# Shaping a nanobody interface against an Asp23/Gls24 protein

The target is an Asp23/Gls24 family envelope stress response protein from [Eubacterium] infirmum.

Target sequence: MSNESKHGDVHLSNDFIAICIASCVRTIEGVVDFDDSLPQNLSINMLRREAKASRGVKLYRKNDCLGIDLYIIVSYGVQIPQLAWHIQRTVKTYVKEIIGINTEEINVHVQGVRILGENL

Starting nanobody, numbered sequentially along the chain: QVQLQESGGGLVQAGGSLRLSCAASGSIFSVLNMGWYRQAPGKEREFVATIGIDGYARYADSVKGRFTISRDNAKNTVYLQMNSLKPEDTAVYYCAVKALTYSNIAEPLRYWGQGTQVTVSS

The two are predicted to dock like this:
């Protein structure tokens, strides 16, 4: 772990955090996956699998809090407002309890709906 | 790499109560979902209850109102409070979790306990 500045005292990289958030979101009932048409999150030293694993999760700073954009595909028939609220609660709790970071904005962008098994 | 240890099972009279516990240990980065399933003799394993990291719980219809699931995130432990027990609740109860390990934070895997016997006599 490196301490290059006051902002460099946080030792979990944004790439690592994004992978963890993506893994958490994929366990939520009603979420099919992230939007795979988006560019992979690329960084120096990130493995290709890790960059793919965090696709659709974008992180930014707002004040002293972490901001999160999630770009997801949902199952046909889900109640989207209720699902989005559940995602926000789950991610906020996860990031606070496991990573130790306060979040203020968790934006859920529903990019599409998937009917599994149809046209397969 | 992840071990689940159930406890709290046993023999109880109909109308009684039991509290099951299950602690997850090992090379765990985080525990996401935790839950309970059960298998009665001659039947398939069935869902009982699940709880997310934020405390949101879901229950099978057959146990709703009688069973309460909870979790302690600091201890990676899930509990099942079983009240108003009936003979049809007799089963082996299995703890299940979805977790990320330090060796693979990109793919949550499901882990199962060995099971604990609950027997409800009439």
């Amino acid at each position: 772990m490196s301490n290059e500045s006051k902002h460099g005292d946080v030792h979990l990289s944004n790439d690592f955090i994004a992978i963890c958030i993506a893994s958490c979101v994929r366990t939520i009932e009603g979420v099919v996956d992230f939007d795979d048409s988006l560019p992979q999150n690329l960084s120096i030293n990130m493995l290709r699998r890790e960059a793919k694993a965090s696709r659709g999760v974008k992180l930014y700073r707002k004040n002293d809090c972490l901001g999160i954009d999630l770009y997801i595909i949902v199952s046909y028939g889900v109640q989207i407002p209720q699902l989005a609220w559940h995602i926000q609660r789950t991610v906020k709790t996860y990031v606070k309890e496991i990573i130790g970071i306060n979040t203020e904005e968790i934006n859920v962008h529903v990019q599409g709906v998937r009917i599994l098994g149809e046209n397969l | 790499q992840v071990q689940l240890q159930e406890s709290g099972g046993g023999l109880v009279q109909a109308g009684g109560s039991l509290r099951l516990s299950c602690a997850a240990s090992g090379s765990i980065f985080s525990v996401l979902n935790m839950g309970w399933y059960r298998q009665a003799p001659g039947k398939e394993r069935e869902f009982v209850a699940t709880i997310g990291i934020d405390g949101y719980a879901r229950y099978a219809d057959s146990v709703k109102g009688r069973f309460t699931i909870s979790r302690d995130n600091a201890k990676n432990t899930v509990y099942l409070q079983m009240n108003s027990l009936k003979p049809e609740d007799t089963a082996v109860y299995y703890c299940a979790v979805k977790a990320l390990t330090y060796s693979n934070i990109a793919e949550p895997l499901r882990y199962w306990g060995q099971g604990t016997q609950v027997t409800v006599s009439s």

All structures and binding outcomes here are computed predictions, not measurements.

## CDR1 and its neighbouring loops

The first candidate is F29Y+R58V, and computed binding goes down sharply. In the starting binder, F29 of CDR1 rests against hydrophobic target residues F16, C20 and I98, while R58 of CDR2 forms a salt bridge with target E29. The candidate cannot be placed reliably, perhaps because of the added hydroxyl, the lost charge or both.

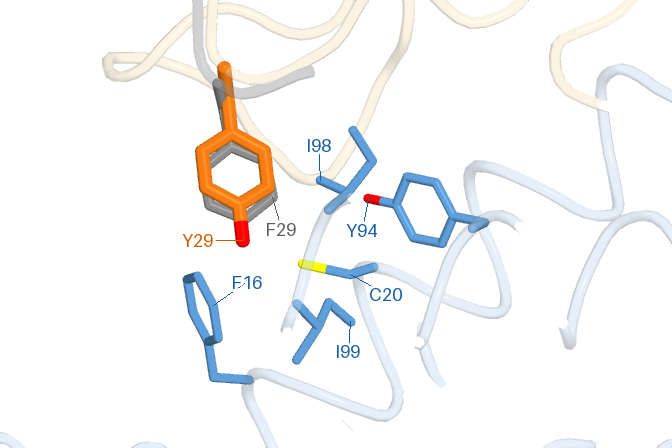
F29Y near target F16, C20 and I98, with the old side chain gray, the new one orange and target residues blue. In every panel, a dashed line is a polar contact in that particular model; the text goes by what most predictions agree on, which may be fewer bonds.

With N33H+L100M, predicted affinity increases. Binder N33 only grazes target T27, whereas H33 packs against it and hydrogen bonds to its side chain and backbone. In CDR3, the flexible M100 keeps leucine's contact with target S23 and also reaches C24 and Y94. Either mutation could explain the gain, and both enter the running best.

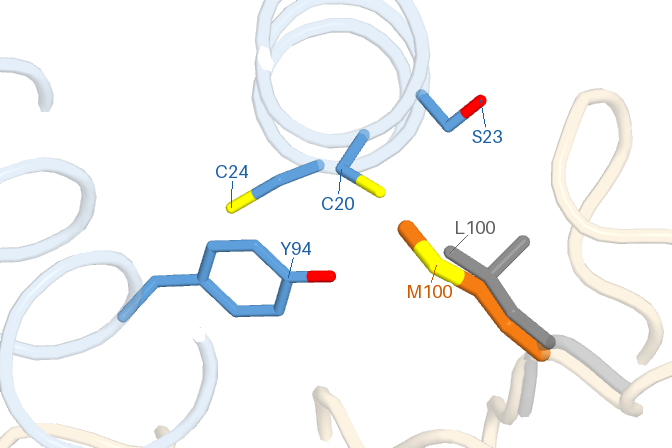
L100M beside target S23, C24 and Y94.

F29V+L32R+Y56F is predicted to destabilize the complex severely, and no credible pose emerges. Valine shrinks binder position 29, and arginine brings a charge to where binder L32 meets target C24, T27 and Y94. These changes seem costlier than removing the hydroxyl of binder Y56, which only brushes target H86 and R89.

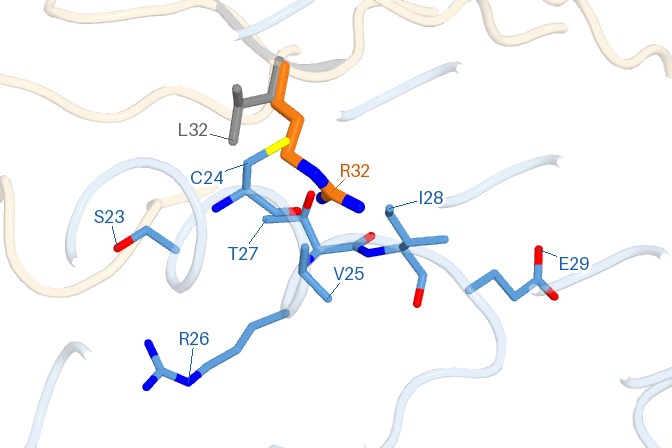
L32R overlaid on the running best's pose, near target C24 and T27.

For Y56S+I105H+A106G, predicted affinity decreases greatly. In the running best, CDR3 residues I105 and A106 make backbone hydrogen bonds to target S23, and I105 touches target C20. The candidate docks differently: its H105 meets target E105, its G106 skims target N107 and H109, and its S56 has no stable partner.

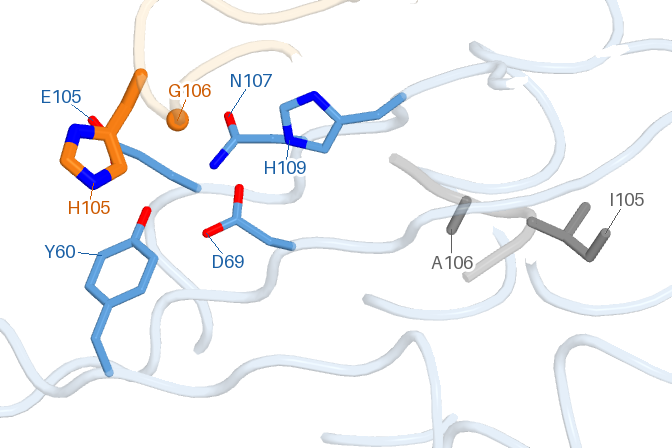
I105H+A106G near target E105, N107 and H109, with the previous binder overlaid on the candidate's pose.

## CDR2 and the helix around target Y94

F29Q+I53H is predicted to be very harmful, leaving the binder's placement uncertain. Binder I53 normally lies against target T93, Y94 and I98, sharing I98 with binder F29. Both replacements are more polar, which probably suits this largely nonpolar surface poorly.

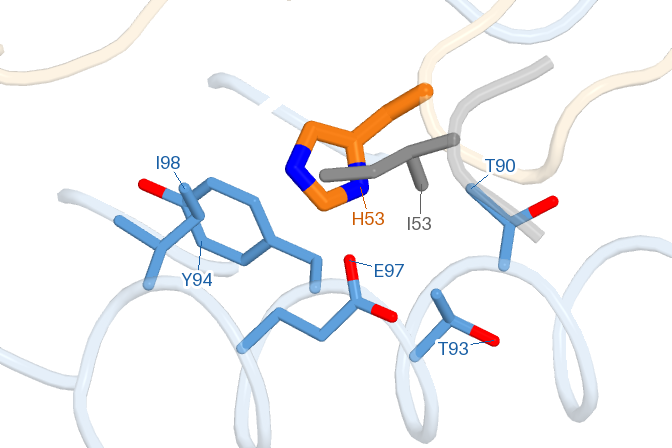
I53H beside target T93, Y94 and I98.

Computed binding goes down with I53L+A106S. Binder S106 keeps the backbone hydrogen bond to target S23, and L53 still touches target T93 and Y94 but loses I98. Binder S30 also loses its hydrogen bond to target Y94, although binder D54 gains one to target H86. Isoleucine's branching may fit better, but its effect is not isolated.

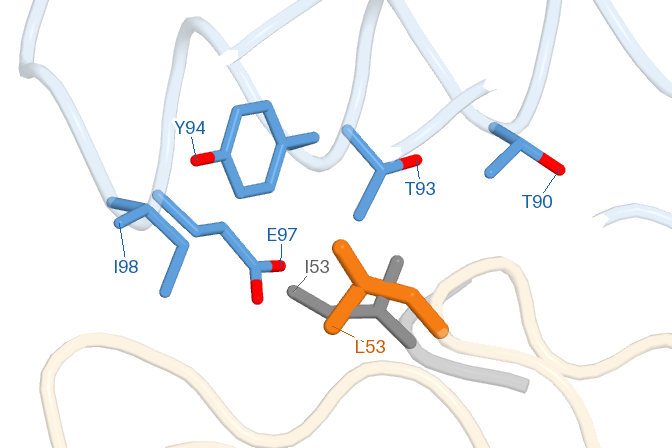
I53L beside target T93, Y94 and I98.

S30R+I53S is predicted to destabilize the complex greatly, and its pose is unresolved. Binder S30 hydrogen bonds to target Y94 and touches I98, a site where arginine may be too bulky. Serine at binder position 53 removes most of the nonpolar surface facing the same residues.

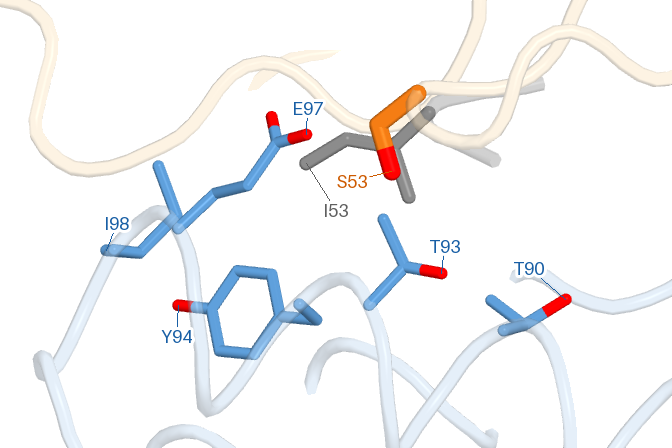
I53S overlaid on the running best's pose, near target T93, Y94 and I98.

## The helix from target F16 to T27

With L32I+A106G+R110I, computed binding goes up, and all three mutations join the running best. Binder I32 keeps target C24 and T27 but gives up Y94, against which binder S30 now packs. G106 preserves the backbone hydrogen bond to target S23, and binder position 110 has no lasting contact before or after. Binder M100 and I105 both lose some packing, so the contacts do not readily explain the gain.

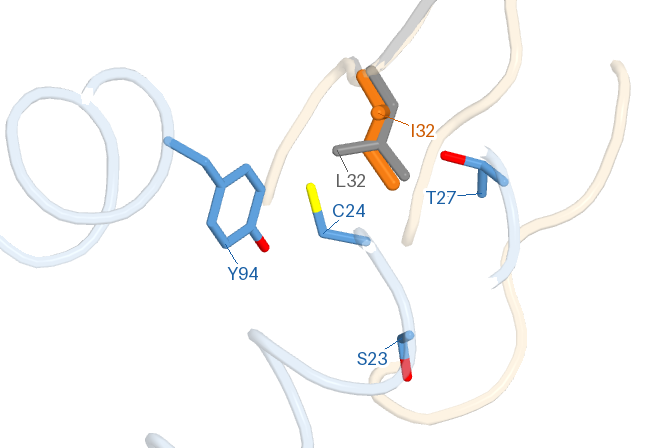
L32I among target C24, T27 and Y94.

Predicted affinity decreases steeply for I32V+I105H, which finds no dependable pose. Valine shortens the side chain facing target C24 and T27, while histidine puts a polar ring where binder I105 now touches target F16. Either could weaken packing along this helix.

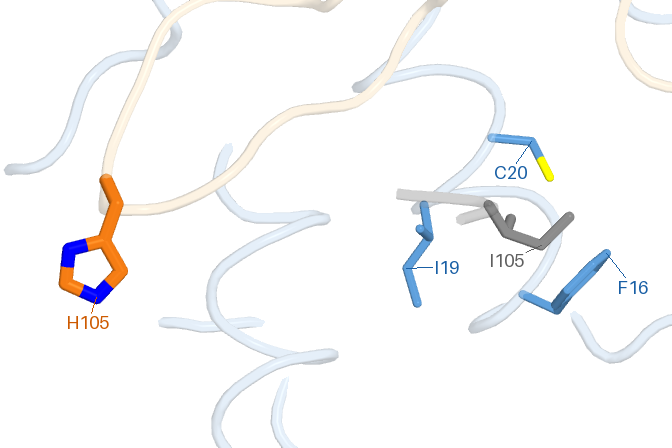
I105H overlaid on the running best's pose, near target F16, I19 and C20.

F29M+H33Q is predicted to be strongly harmful, with no convincing placement. Methionine remains hydrophobic and glutamine can still hydrogen bond, but both replace rings with flexible chains. Shape may therefore matter where binder F29 meets target F16, C20 and I98, or where binder H33 meets target T27.

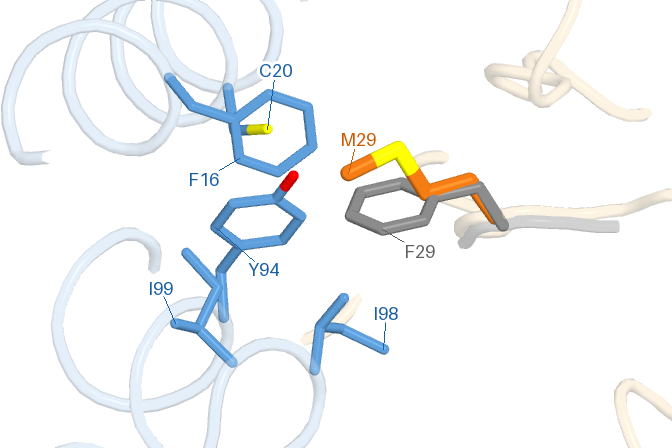
F29M beside target F16, C20 and I98.

F29Y+I105F is predicted to destabilize the complex. Binder F105 extends its contact from target F16 to I19 and C20, but binder Y29 loses target F16, and binder M100 loses target S23. Broader packing at one position does not guarantee a better interface overall.

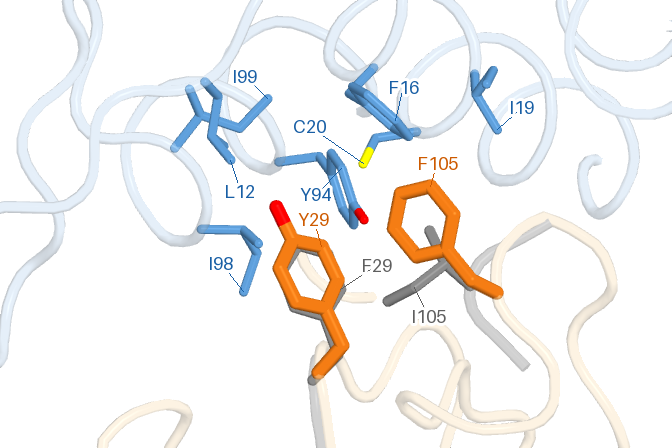
F29Y+I105F around target F16, I19, C20 and I98.

## The CDR2 edge and CDR3

Computed binding goes down heavily with I53F+D54L+Y102P, and the pose becomes uncertain. Binder D54 lies against target R89 and T90 and forms a salt bridge with R89, which leucine cannot make. Phenylalanine may crowd the site of binder I53, and proline could reshape CDR3 even though binder Y102 has no persistent target contact.

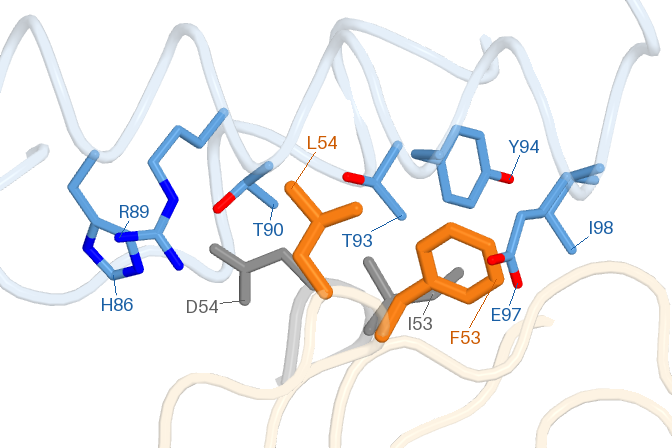
I53F+D54L overlaid on the running best's pose, near target R89, T90 and Y94.

For F29D+I53L+G106Y, predicted affinity decreases sharply, with no reliable complex. Aspartate puts a charge into the hydrophobic site of binder F29, and leucine alters the branching beside target I98. Tyrosine adds bulk where the binder's backbone approaches target S23. Any of these could contribute.

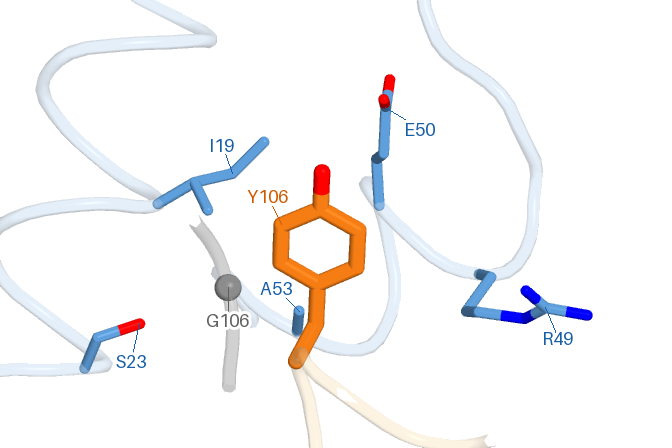
G106Y near target I19, S23 and R49.

D54E+K98L is predicted to be highly harmful, leaving the binder without a clear position. Glutamate keeps the charge that pairs with target R89 but holds it farther out. Leucine replaces binder K98, whose long side chain touches target T27. Retaining the acid is not enough here, though either mutation may be responsible.

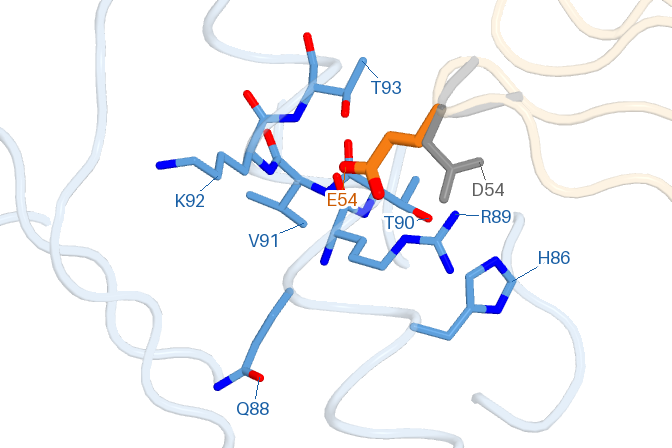
D54E overlaid on the running best's pose, near target R89 and T90.

## Around target S23 and T27

H33E+M100L+G106A is predicted to destabilize the complex severely, and no trustworthy pose remains. L100 and A106 restore starting binder residues that contacted target S23. Suspicion therefore falls mainly, without proof, on the acid replacing binder H33 beside target T27.

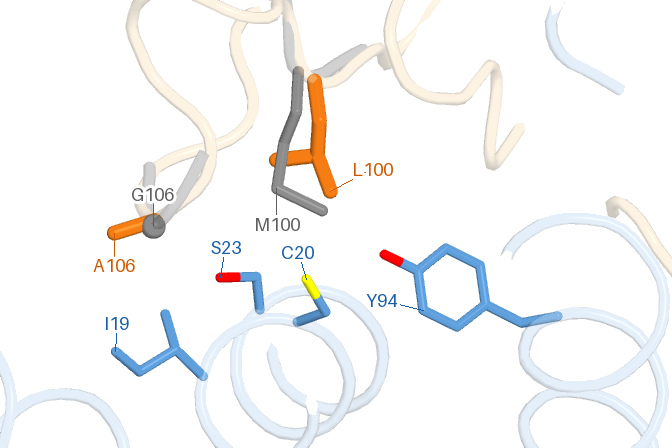
M100L+G106A near target C20, S23 and Y94.

With H33D+I53L, computed binding goes down steeply and the placement is doubtful. Charged aspartate is shorter than histidine and lacks a side-chain hydrogen bond donor for target T27. I53L, which earlier accompanied lost contact with target I98, may add to the cost.

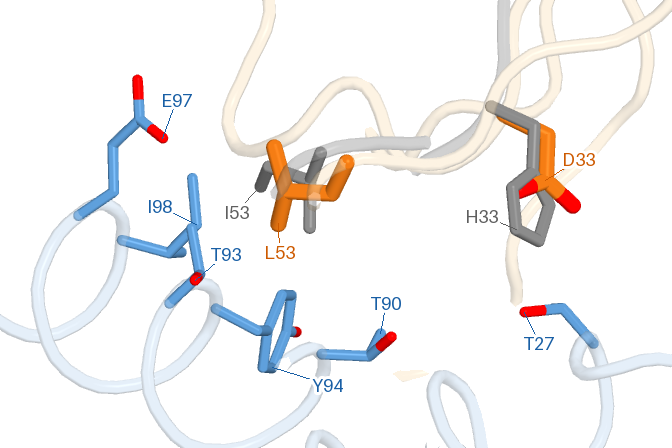
H33D+I53L near target T27, Y94 and I98.

Predicted affinity decreases greatly for H33R+I105L+G106A, which has no well-defined pose. Arginine can donate hydrogen bonds but may be too long to reproduce histidine's fit at target T27. The other mutations change the branching beside target F16 and restore a methyl group near target S23, so the cause remains open.

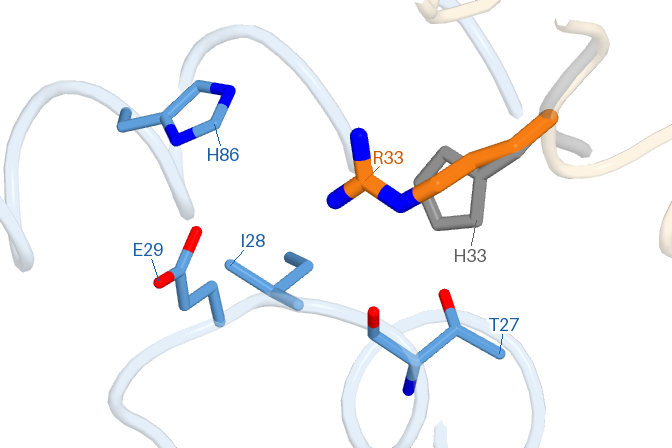
H33R overlaid on the running best's pose, near target T27 and E29.

## The whole interface

The best design overall carries L32I+N33H+L100M+A106G+R110I. Its computed binding is far better than that of the starting nanobody, and its interface is predicted with moderate confidence.

Final sequence: QVQLQESGGGLVQAGGSLRLSCAASGSIFSVIHMGWYRQAPGKEREFVATIGIDGYARYADSVKGRFTISRDNAKNTVYLQMNSLKPEDTAVYYCAVKAMTYSNIGEPLIYWGQGTQVTVSS

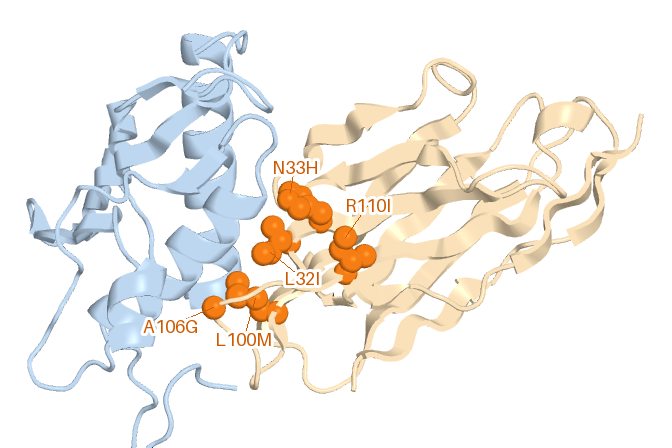
The final complex, with the target pale blue, the binder pale orange and side chains that differ from the start as orange spheres.

The predictions favor closely fitted nonpolar side chains on the binder: F29 against target F16, C20 and I98; I53 against target T93, Y94 and I98; I32 against target C24 and T27; and I105 against target F16. Beside target S23, the favored design has M100 for packing and a small G106 making a backbone hydrogen bond.

They also favor keeping the surrounding polar contacts. Binder H33 hydrogen bonds to target T27, with binder K98 packed alongside. Binder S30 and framework N73 hydrogen bond to target Y94 and E97, respectively, while binder D54 and R58 pair with target R89 and E29.

Because every candidate combines mutations, each positional preference is an inference. Within that limit, the predictions favor keeping F29, H33, I53 and I105 even over similar residues, and avoiding charge at binder positions 29, 32 and 33, bulk at 30 and 106, and loss of the salt bridges.